Side chain preferences of a minibinder against ribosomal protein uL23

An aspartate on a loop, just past a helical leucine and phenylalanine, puts a negative charge beside a hydrophobic patch on bacterial uL23, a protein of the large ribosomal subunit. This surface was the target for an 80-residue minibinder. All structures and outcomes here were predicted by computer, and none was checked by experiment.

Target sequence: MKDAYQVILQPLITEKSTIFRESNKYAFVVDRKATKPQIRRAAEELFDIEGDILKIRTMRVRGKPKGKMLRYQRGRKPHWKKAIITLKEGATIQAFETI

Starting binder: PPEDEGLMPDEREYRRDMRIVAAGNLERAYRYRRELRATGSPRARRKYRRHKRGFIGIVRKHLLEEEFRDAVRDLEEDNQ

The two are predicted to dock like this:
Amino acid sequence: MKDAYQVILQPLITEKSTIFRESNKYAFVVDRKATKPQIRRAAEELFDIEGDILKIRTMRVRGKPKGKMLRYQRGRKPHWKKAIITLKEGATIQAFETI
Amino acid sequence: PPEDEGLMPDEREYRRDMRIVAAGNLERAYRYRRELRATGSPRARRKYRRHKRGFIGIVRKHLLEEEFRDAVRDLEEDNQ
């Protein structure tokens, strides 16, 4: 059984994080096999935001070829999964605010 | 929404971000422990246990345990 920190692997805090925060959107790398209900539960537990999640989008991101060479020589990095969590108005995730 | 890349975040930024998440869970664990001691609330106990588990799990997974050693020891010795 996976704990919350095994489902939500890390925040995705980028140059665009300010824009996302203004739209109440927070991005994360999540376990490749995580479902939206699992991600919802994990985020609620880790960030103490039960009832504050309006929606969750997930997308599978294709891993890039390893190195600069032709892919048949080096293989590919694994796919990873991104989740974008939209919170209700007034709710925030503190980790993004301390940046 | 982000449009780019198959690139994972840089490893240095990753550990910094996870340190922040760990510290947040530590703060909440102590806040709910105080509430639990004051009220006996089953909700406070559940929240305390969740944030304690989150904090310890994060620091161990990301090799931050030395930085938070006293807090890990304190929380693991507490059976509330």
């Amino acid at each position: 059984m996976k704990d919350a920190y095994q489902v939500i692997l890390q925040p995705l805090i980028t140059e665009k994080s300010t824009i996302f925060r203004e739209s109440n959107k927070y991005a994360f790398v999540v376990d490749r096999k995580a479902t939206k209900p699992q991600i919802r539960r994990a985020a609620e537990e880790l960030f103490d935001i039960e009832g504050d999640i309006l929606k969750i989008r997930t997308m599978r991101v294709r891993g890039k070829p390893k190195g600069k060479m032709l892919r048949y020589q080096r293989g590919r990095k694994p796919h990873w999964k991104k989740a974008i969590i939209t919170l209700k108005e007034g709710a925030t995730i503190q980790a993004f605010e301390t940046i | 929404p982000p449009e780019d890349e198959g690139l994972m975040p840089d490893e240095r930024e990753y550990r910094r971000d996870m340190r922040i998440v760990a510290a947040g869970n530590l703060e909440r664990a102590y806040r709910y422990r105080r509430e639990l001691r004051a009220t006996g609330s089953p909700r406070a106990r559940r929240k305390y246990r969740r944030h304690k588990r989150g904090f310890i799990g994060i620091v161990r997974k990301h090799l931050l345990e030395e930085e938070f050693r006293d807090a890990v020891r304190d929380l693991e010795e507490d059976n509330q």

The binder's first helix ran from target Q10 and P11 past L46 and F47 to that aspartate, D48. Its second helix faced target D3, Y5, E45 and D48. Each mutant was made from the incumbent, meaning the best design so far, and compared with it.

Here G54F raised predicted binding. Glycine, in the binder's second helix, had only grazed target Y5 and L46, whereas phenylalanine lay against D3, A4, Y5, E45 and L46. Binder V21 also gained contact with target L46 and F96. Glycine is a poor helix former, so the benefit may have come from a steadier helix and not necessarily from the ring's contacts. This mutant became the incumbent.

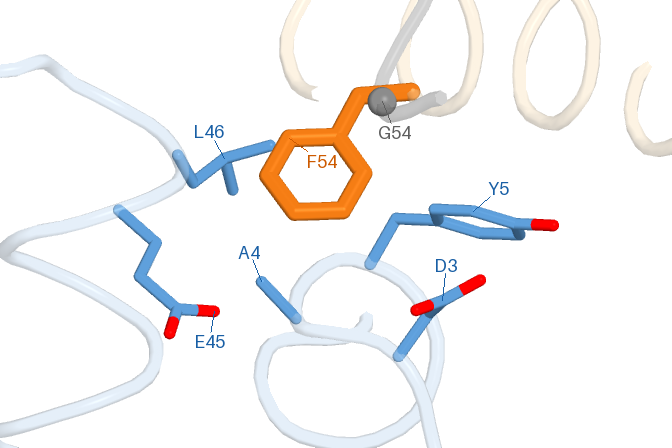
G54F beside target D3, A4, Y5, E45 and L46, with the old residue in gray, the new one in orange and target residues in blue. Each close-up shows one of several predicted models, with close polar atoms joined by dashes; the discussion ignores those that don't recur across predictions.

Given D17F, the binder was predicted to hold the target about as well as before. The first-helix aspartate had rested on target P11 and I13. Phenylalanine kept P11 and exchanged I13 for A95 and I99, while binder V21 lost target F96. The added hydrophobic contact apparently only offset what was given up, and the incumbent stayed.

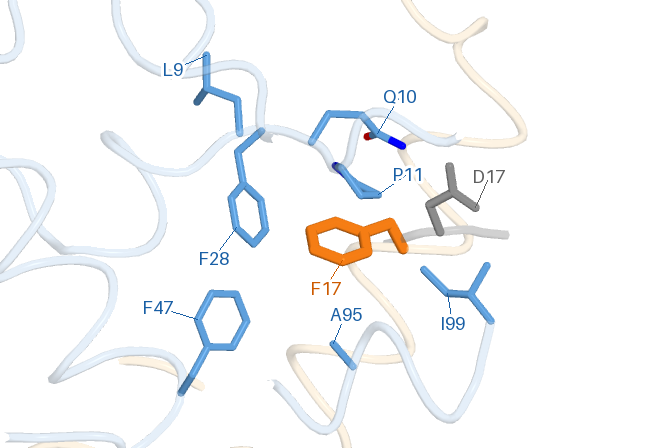
D17F among target P11, F47, A95 and I99.

With E5D in place, modelled binding fell. Neither side chain made a lasting target contact from this binder loop. Elsewhere, binder L7 reached target K64, and binder N25 lost its hydrogen bond to the backbone of target L46. That loss may have mattered, but the contacts did not explain how a shorter loop side chain would cause it. The mutation was dropped.

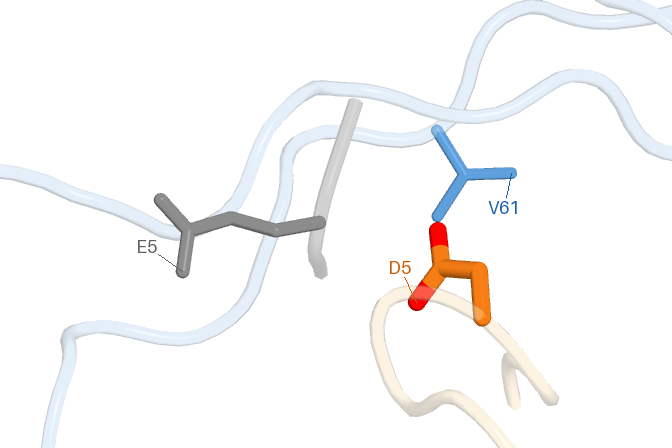
E5D near target V61, with the old binder laid onto the new pose.

The predicted consequence of Y32K was greatly weakened binding. The first-helix tyrosine had leaned on target D48 and hydrogen-bonded to it, and the lysine mutant could not be placed reliably on the target. A positive charge looks attractive next to aspartate, but a flexible lysine presumably could not replace a rigid ring with a well-placed hydroxyl. Tyrosine was retained.

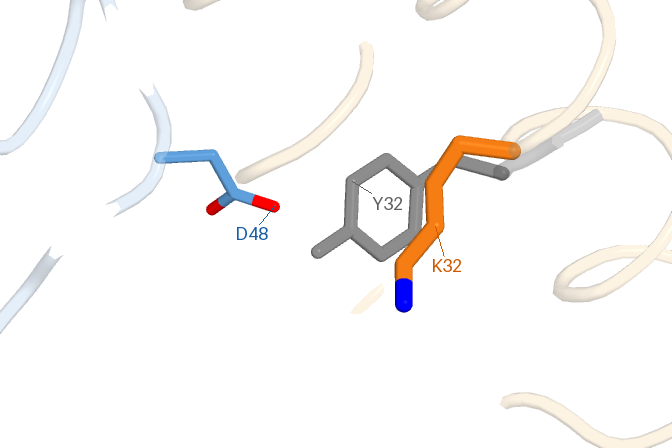
Y32K beside target D48, with the mutant laid onto the earlier design's pose.

Here K61Y sharply lowered computed binding. The second-helix lysine had only brushed target Y5 and L9. Tyrosine settled against Y5, but the binder shifted, its V21 losing target F96 and its F54 losing target D3. Accommodating the ring may have cost more across the interface than it gained locally, and the mutant was set aside.

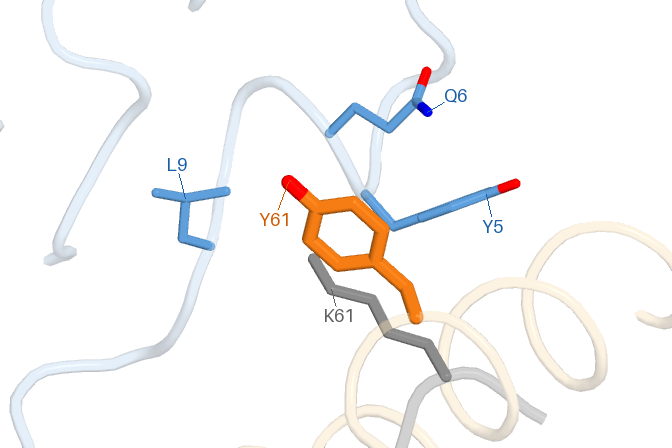
K61Y beside target Y5, Q6 and L9.

Given F54I, the binder was expected to bind much as the incumbent did. Isoleucine kept target E45 and L46 but gave up the ring's contacts with D3, A4 and Y5, and binder D17 lost target I13. The ring's wider reach therefore seemed dispensable, consistent with the removal of glycine being what had helped. Phenylalanine stayed.

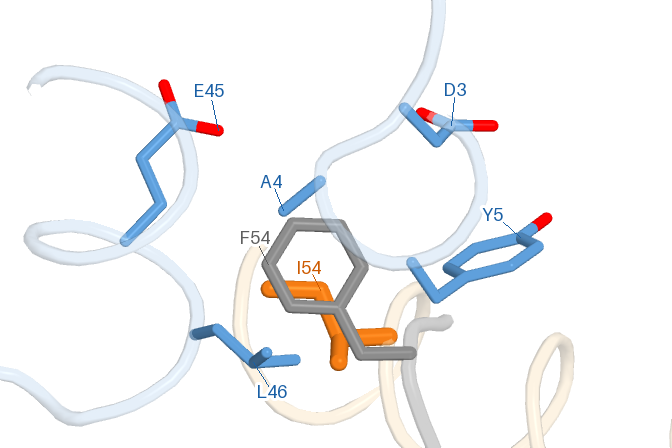
F54I beside target D3, A4, Y5, E45 and L46.

With D17N in place, predicted binding rose greatly. Asparagine kept the aspartate's contacts with target P11 and I13 and added hydrogen bonds to Q10 and the P11 backbone, although binder V21 lost target F96. The two side chains are nearly the same size, but an amide can donate a hydrogen bond to a backbone carbonyl, which a charged carboxylate cannot. Phenylalanine had also removed the charge, without benefit, so the new bonds were the likelier cause. The incumbent now carried G54F and D17N.

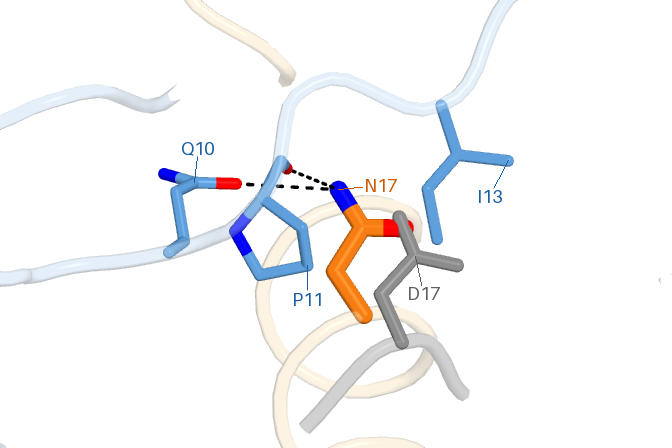
D17N beside target Q10, P11 and I13.

The modelled consequence of I20L was preserved binding. Isoleucine, in the first helix, had touched target A95, F96 and I99, while leucine reached only A95. This hydrophobic contact seemed tolerant of a change in branching, and the incumbent kept isoleucine.

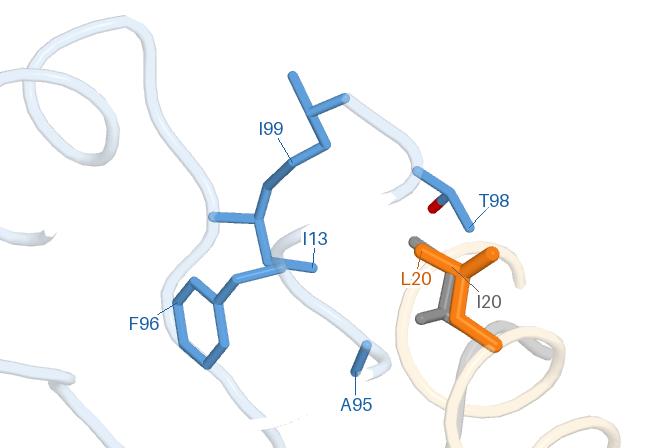
I20L among target I13, A95, F96, T98 and I99.

Here H51L lowered predicted binding severely. The second-helix histidine had made only glancing contact with target E45, L46 and D48, yet the leucine mutant had no dependable bound arrangement. Such light contacts did not explain so large a loss, though a polar ring may suit those acidic neighbours better than a hydrocarbon. Histidine remained.

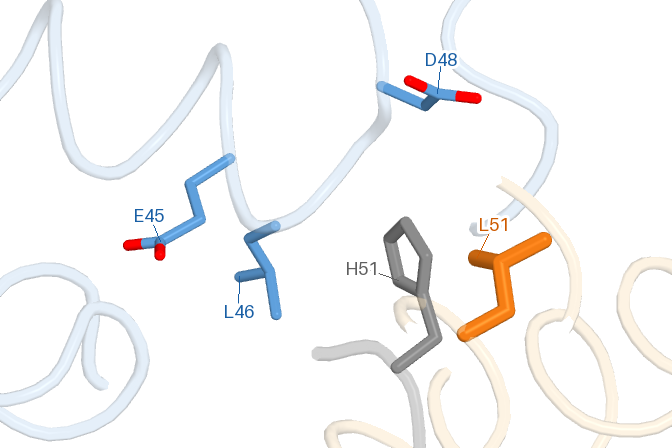
H51L near target E45, L46 and D48, with the mutant laid onto the earlier design's pose.

Given F54S, the binder was predicted to bind about equally well. Serine only skimmed target Y5, E45 and L46, where phenylalanine had covered those residues along with D3 and A4. That a small polar residue could stand in argued against hydrophobic burial as the main requirement here. The incumbent was unchanged.

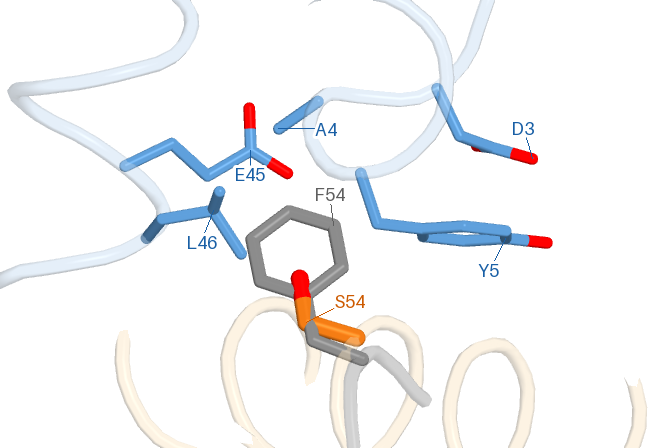
F54S beside target D3, A4, Y5, E45 and L46.

With R53K in place, computed binding stayed level. Arginine and lysine each formed a salt bridge from the second helix to target D3, which suggested that either positive group could serve. The mutation was not carried forward.

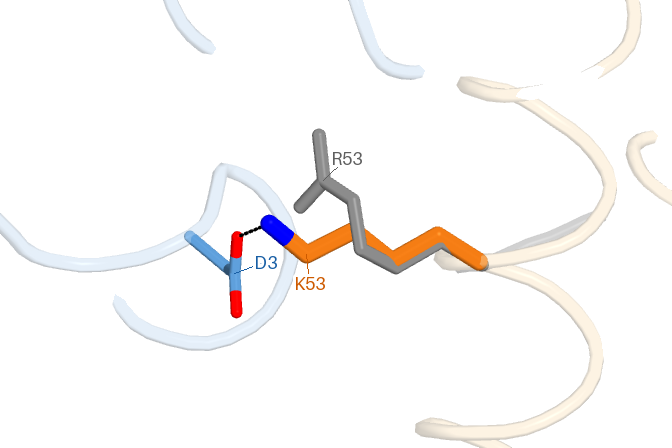
R53K beside target D3.

The expected consequence of I58Y was much weaker binding. The second-helix isoleucine had sat against target Y5, and with tyrosine no trustworthy complex emerged. The longer ring may have been too bulky for the space, although there was no reliable structure to confirm this. Isoleucine was kept.

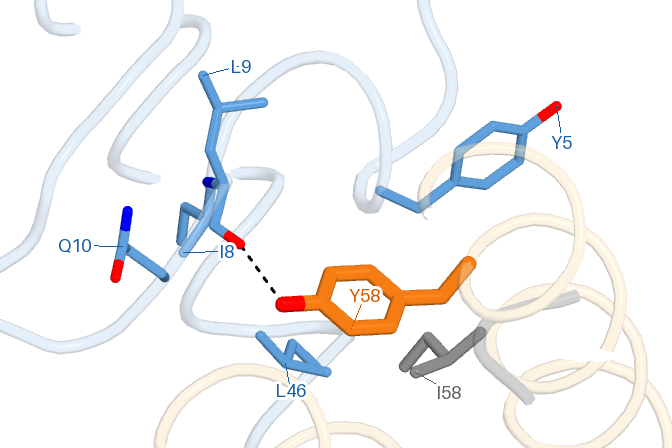
I58Y near target Y5, I8, L9, Q10 and L46, with the mutant laid onto the earlier design's pose.

Here K61Q cut modelled binding steeply. In this incumbent the lysine rested on target Y5, and so did glutamine. However, binder V21 lost target F47, and binder N25 lost its hydrogen bond to the target L46 backbone. Both neutral replacements had now fared badly, hinting that the positive charge mattered, even though no salt bridge was seen. Lysine stayed.

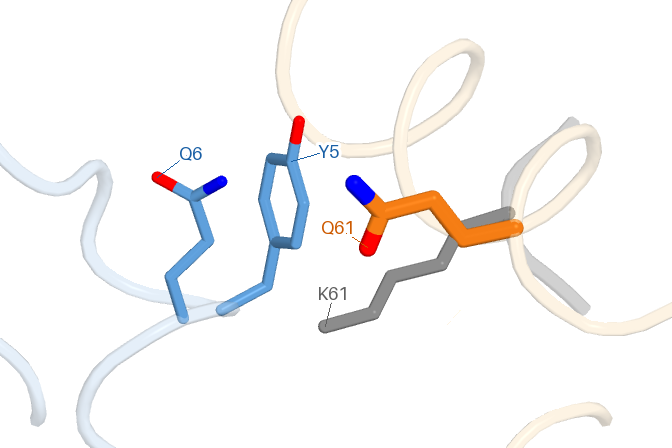
K61Q beside target Y5 and Q6.

Given Y32E, the binder was predicted to bind far worse. Tyrosine's packing and hydrogen bond with target D48 gave way to a negative charge close to that aspartate, and binder N17 lost its hydrogen bond to target Q10. Repulsion probably contributed, but lysine had also done badly, so losing the tyrosine itself was the simplest shared explanation. The mutant was discarded.

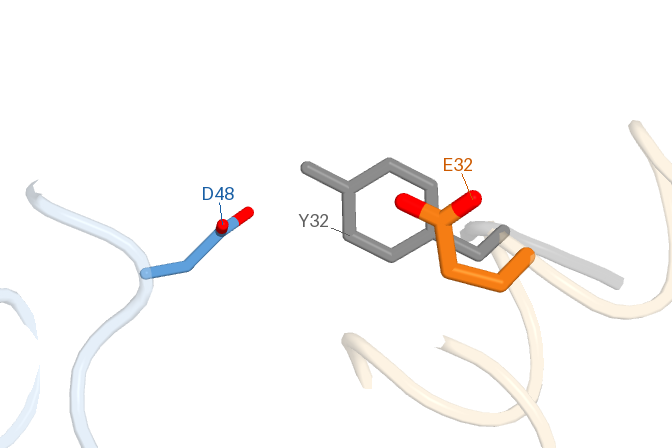
Y32E beside target D48.

With P2D in place, predicted binding held level. Neither residue had a persistent target contact from the binder's opening loop. The backbone of binder G6 gained a hydrogen bond to target W80 without evident benefit, and proline was retained.

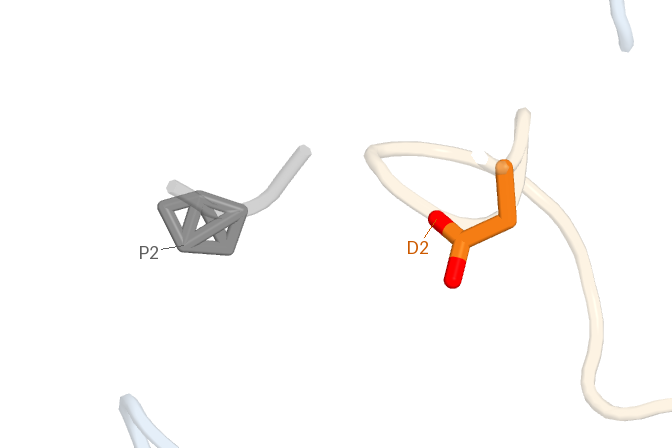
P2D with the old binder laid onto the new pose and no target residue close enough to draw.

The computed consequence of F54Y was essentially unchanged binding. Tyrosine covered target D3, A4, Y5, E45 and L46, as phenylalanine had, and added a hydrogen bond to E45. A surface hydrogen bond competes with water, which may be why it brought no clear gain. Phenylalanine remained.

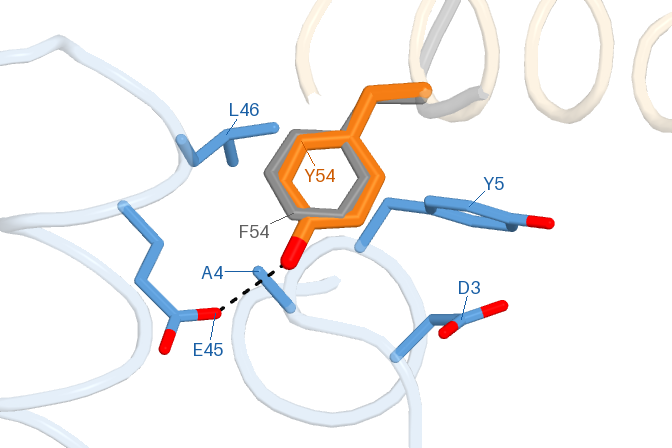
F54Y beside target D3, A4, Y5, E45 and L46.

Here Y14T raised predicted binding. The first-helix tyrosine had simply rested against target Q10, while threonine kept that contact and added a hydrogen bond to it. A hydroxyl close to the backbone was probably better placed to meet the glutamine than one at the far end of a ring. This mutant became the incumbent.

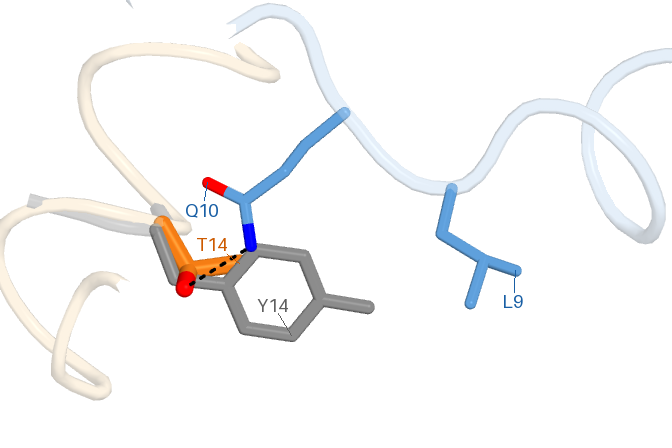
Y14T beside target L9 and Q10.

The best design overall combined G54F, D17N and Y14T. It had a confidently modelled interface and was predicted to bind far better than the start.

Final binder: PPEDEGLMPDERETRRNMRIVAAGNLERAYRYRRELRATGSPRARRKYRRHKRFFIGIVRKHLLEEEFRDAVRDLEEDNQ

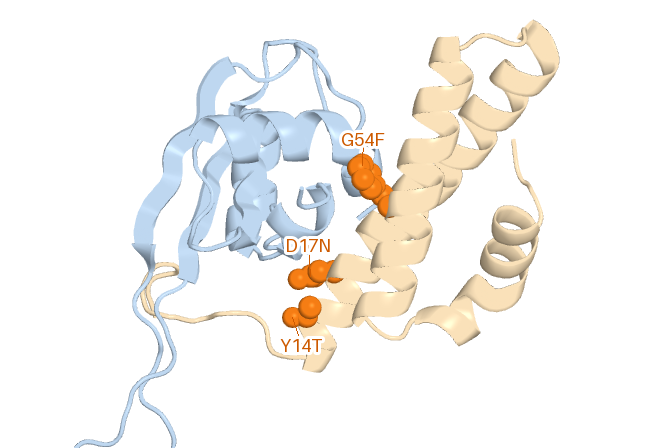
The whole final complex, with the target in pale blue, the binder in pale orange and the side chains from Y14T, D17N and G54F as orange spheres.

Taken together, the predictions favored compact hydrogen-bonding side chains opposite target Q10 and P11, above all asparagine at binder position 17, with threonine at 14. Beside them, binder M18, I20 and V21 supplied hydrophobic contact, and N25 and R28 bonded to the target L46 backbone, though of these only position 20 was varied. At target D48 the predictions favored binder Y32, with binder R31 and K47 forming salt bridges alongside it.

On the binder's second helix, they favored keeping histidine at 51, isoleucine at 58 and lysine at 61. Position 53 accepted arginine or lysine opposite target D3, and position 54 accepted every tested residue about equally except glycine. The changes they disfavored were a charge of either sign at 32, leucine at 51, tyrosine at 58, tyrosine or glutamine at 61, and aspartate at 5, even though some of those positions made little or no contact with the target.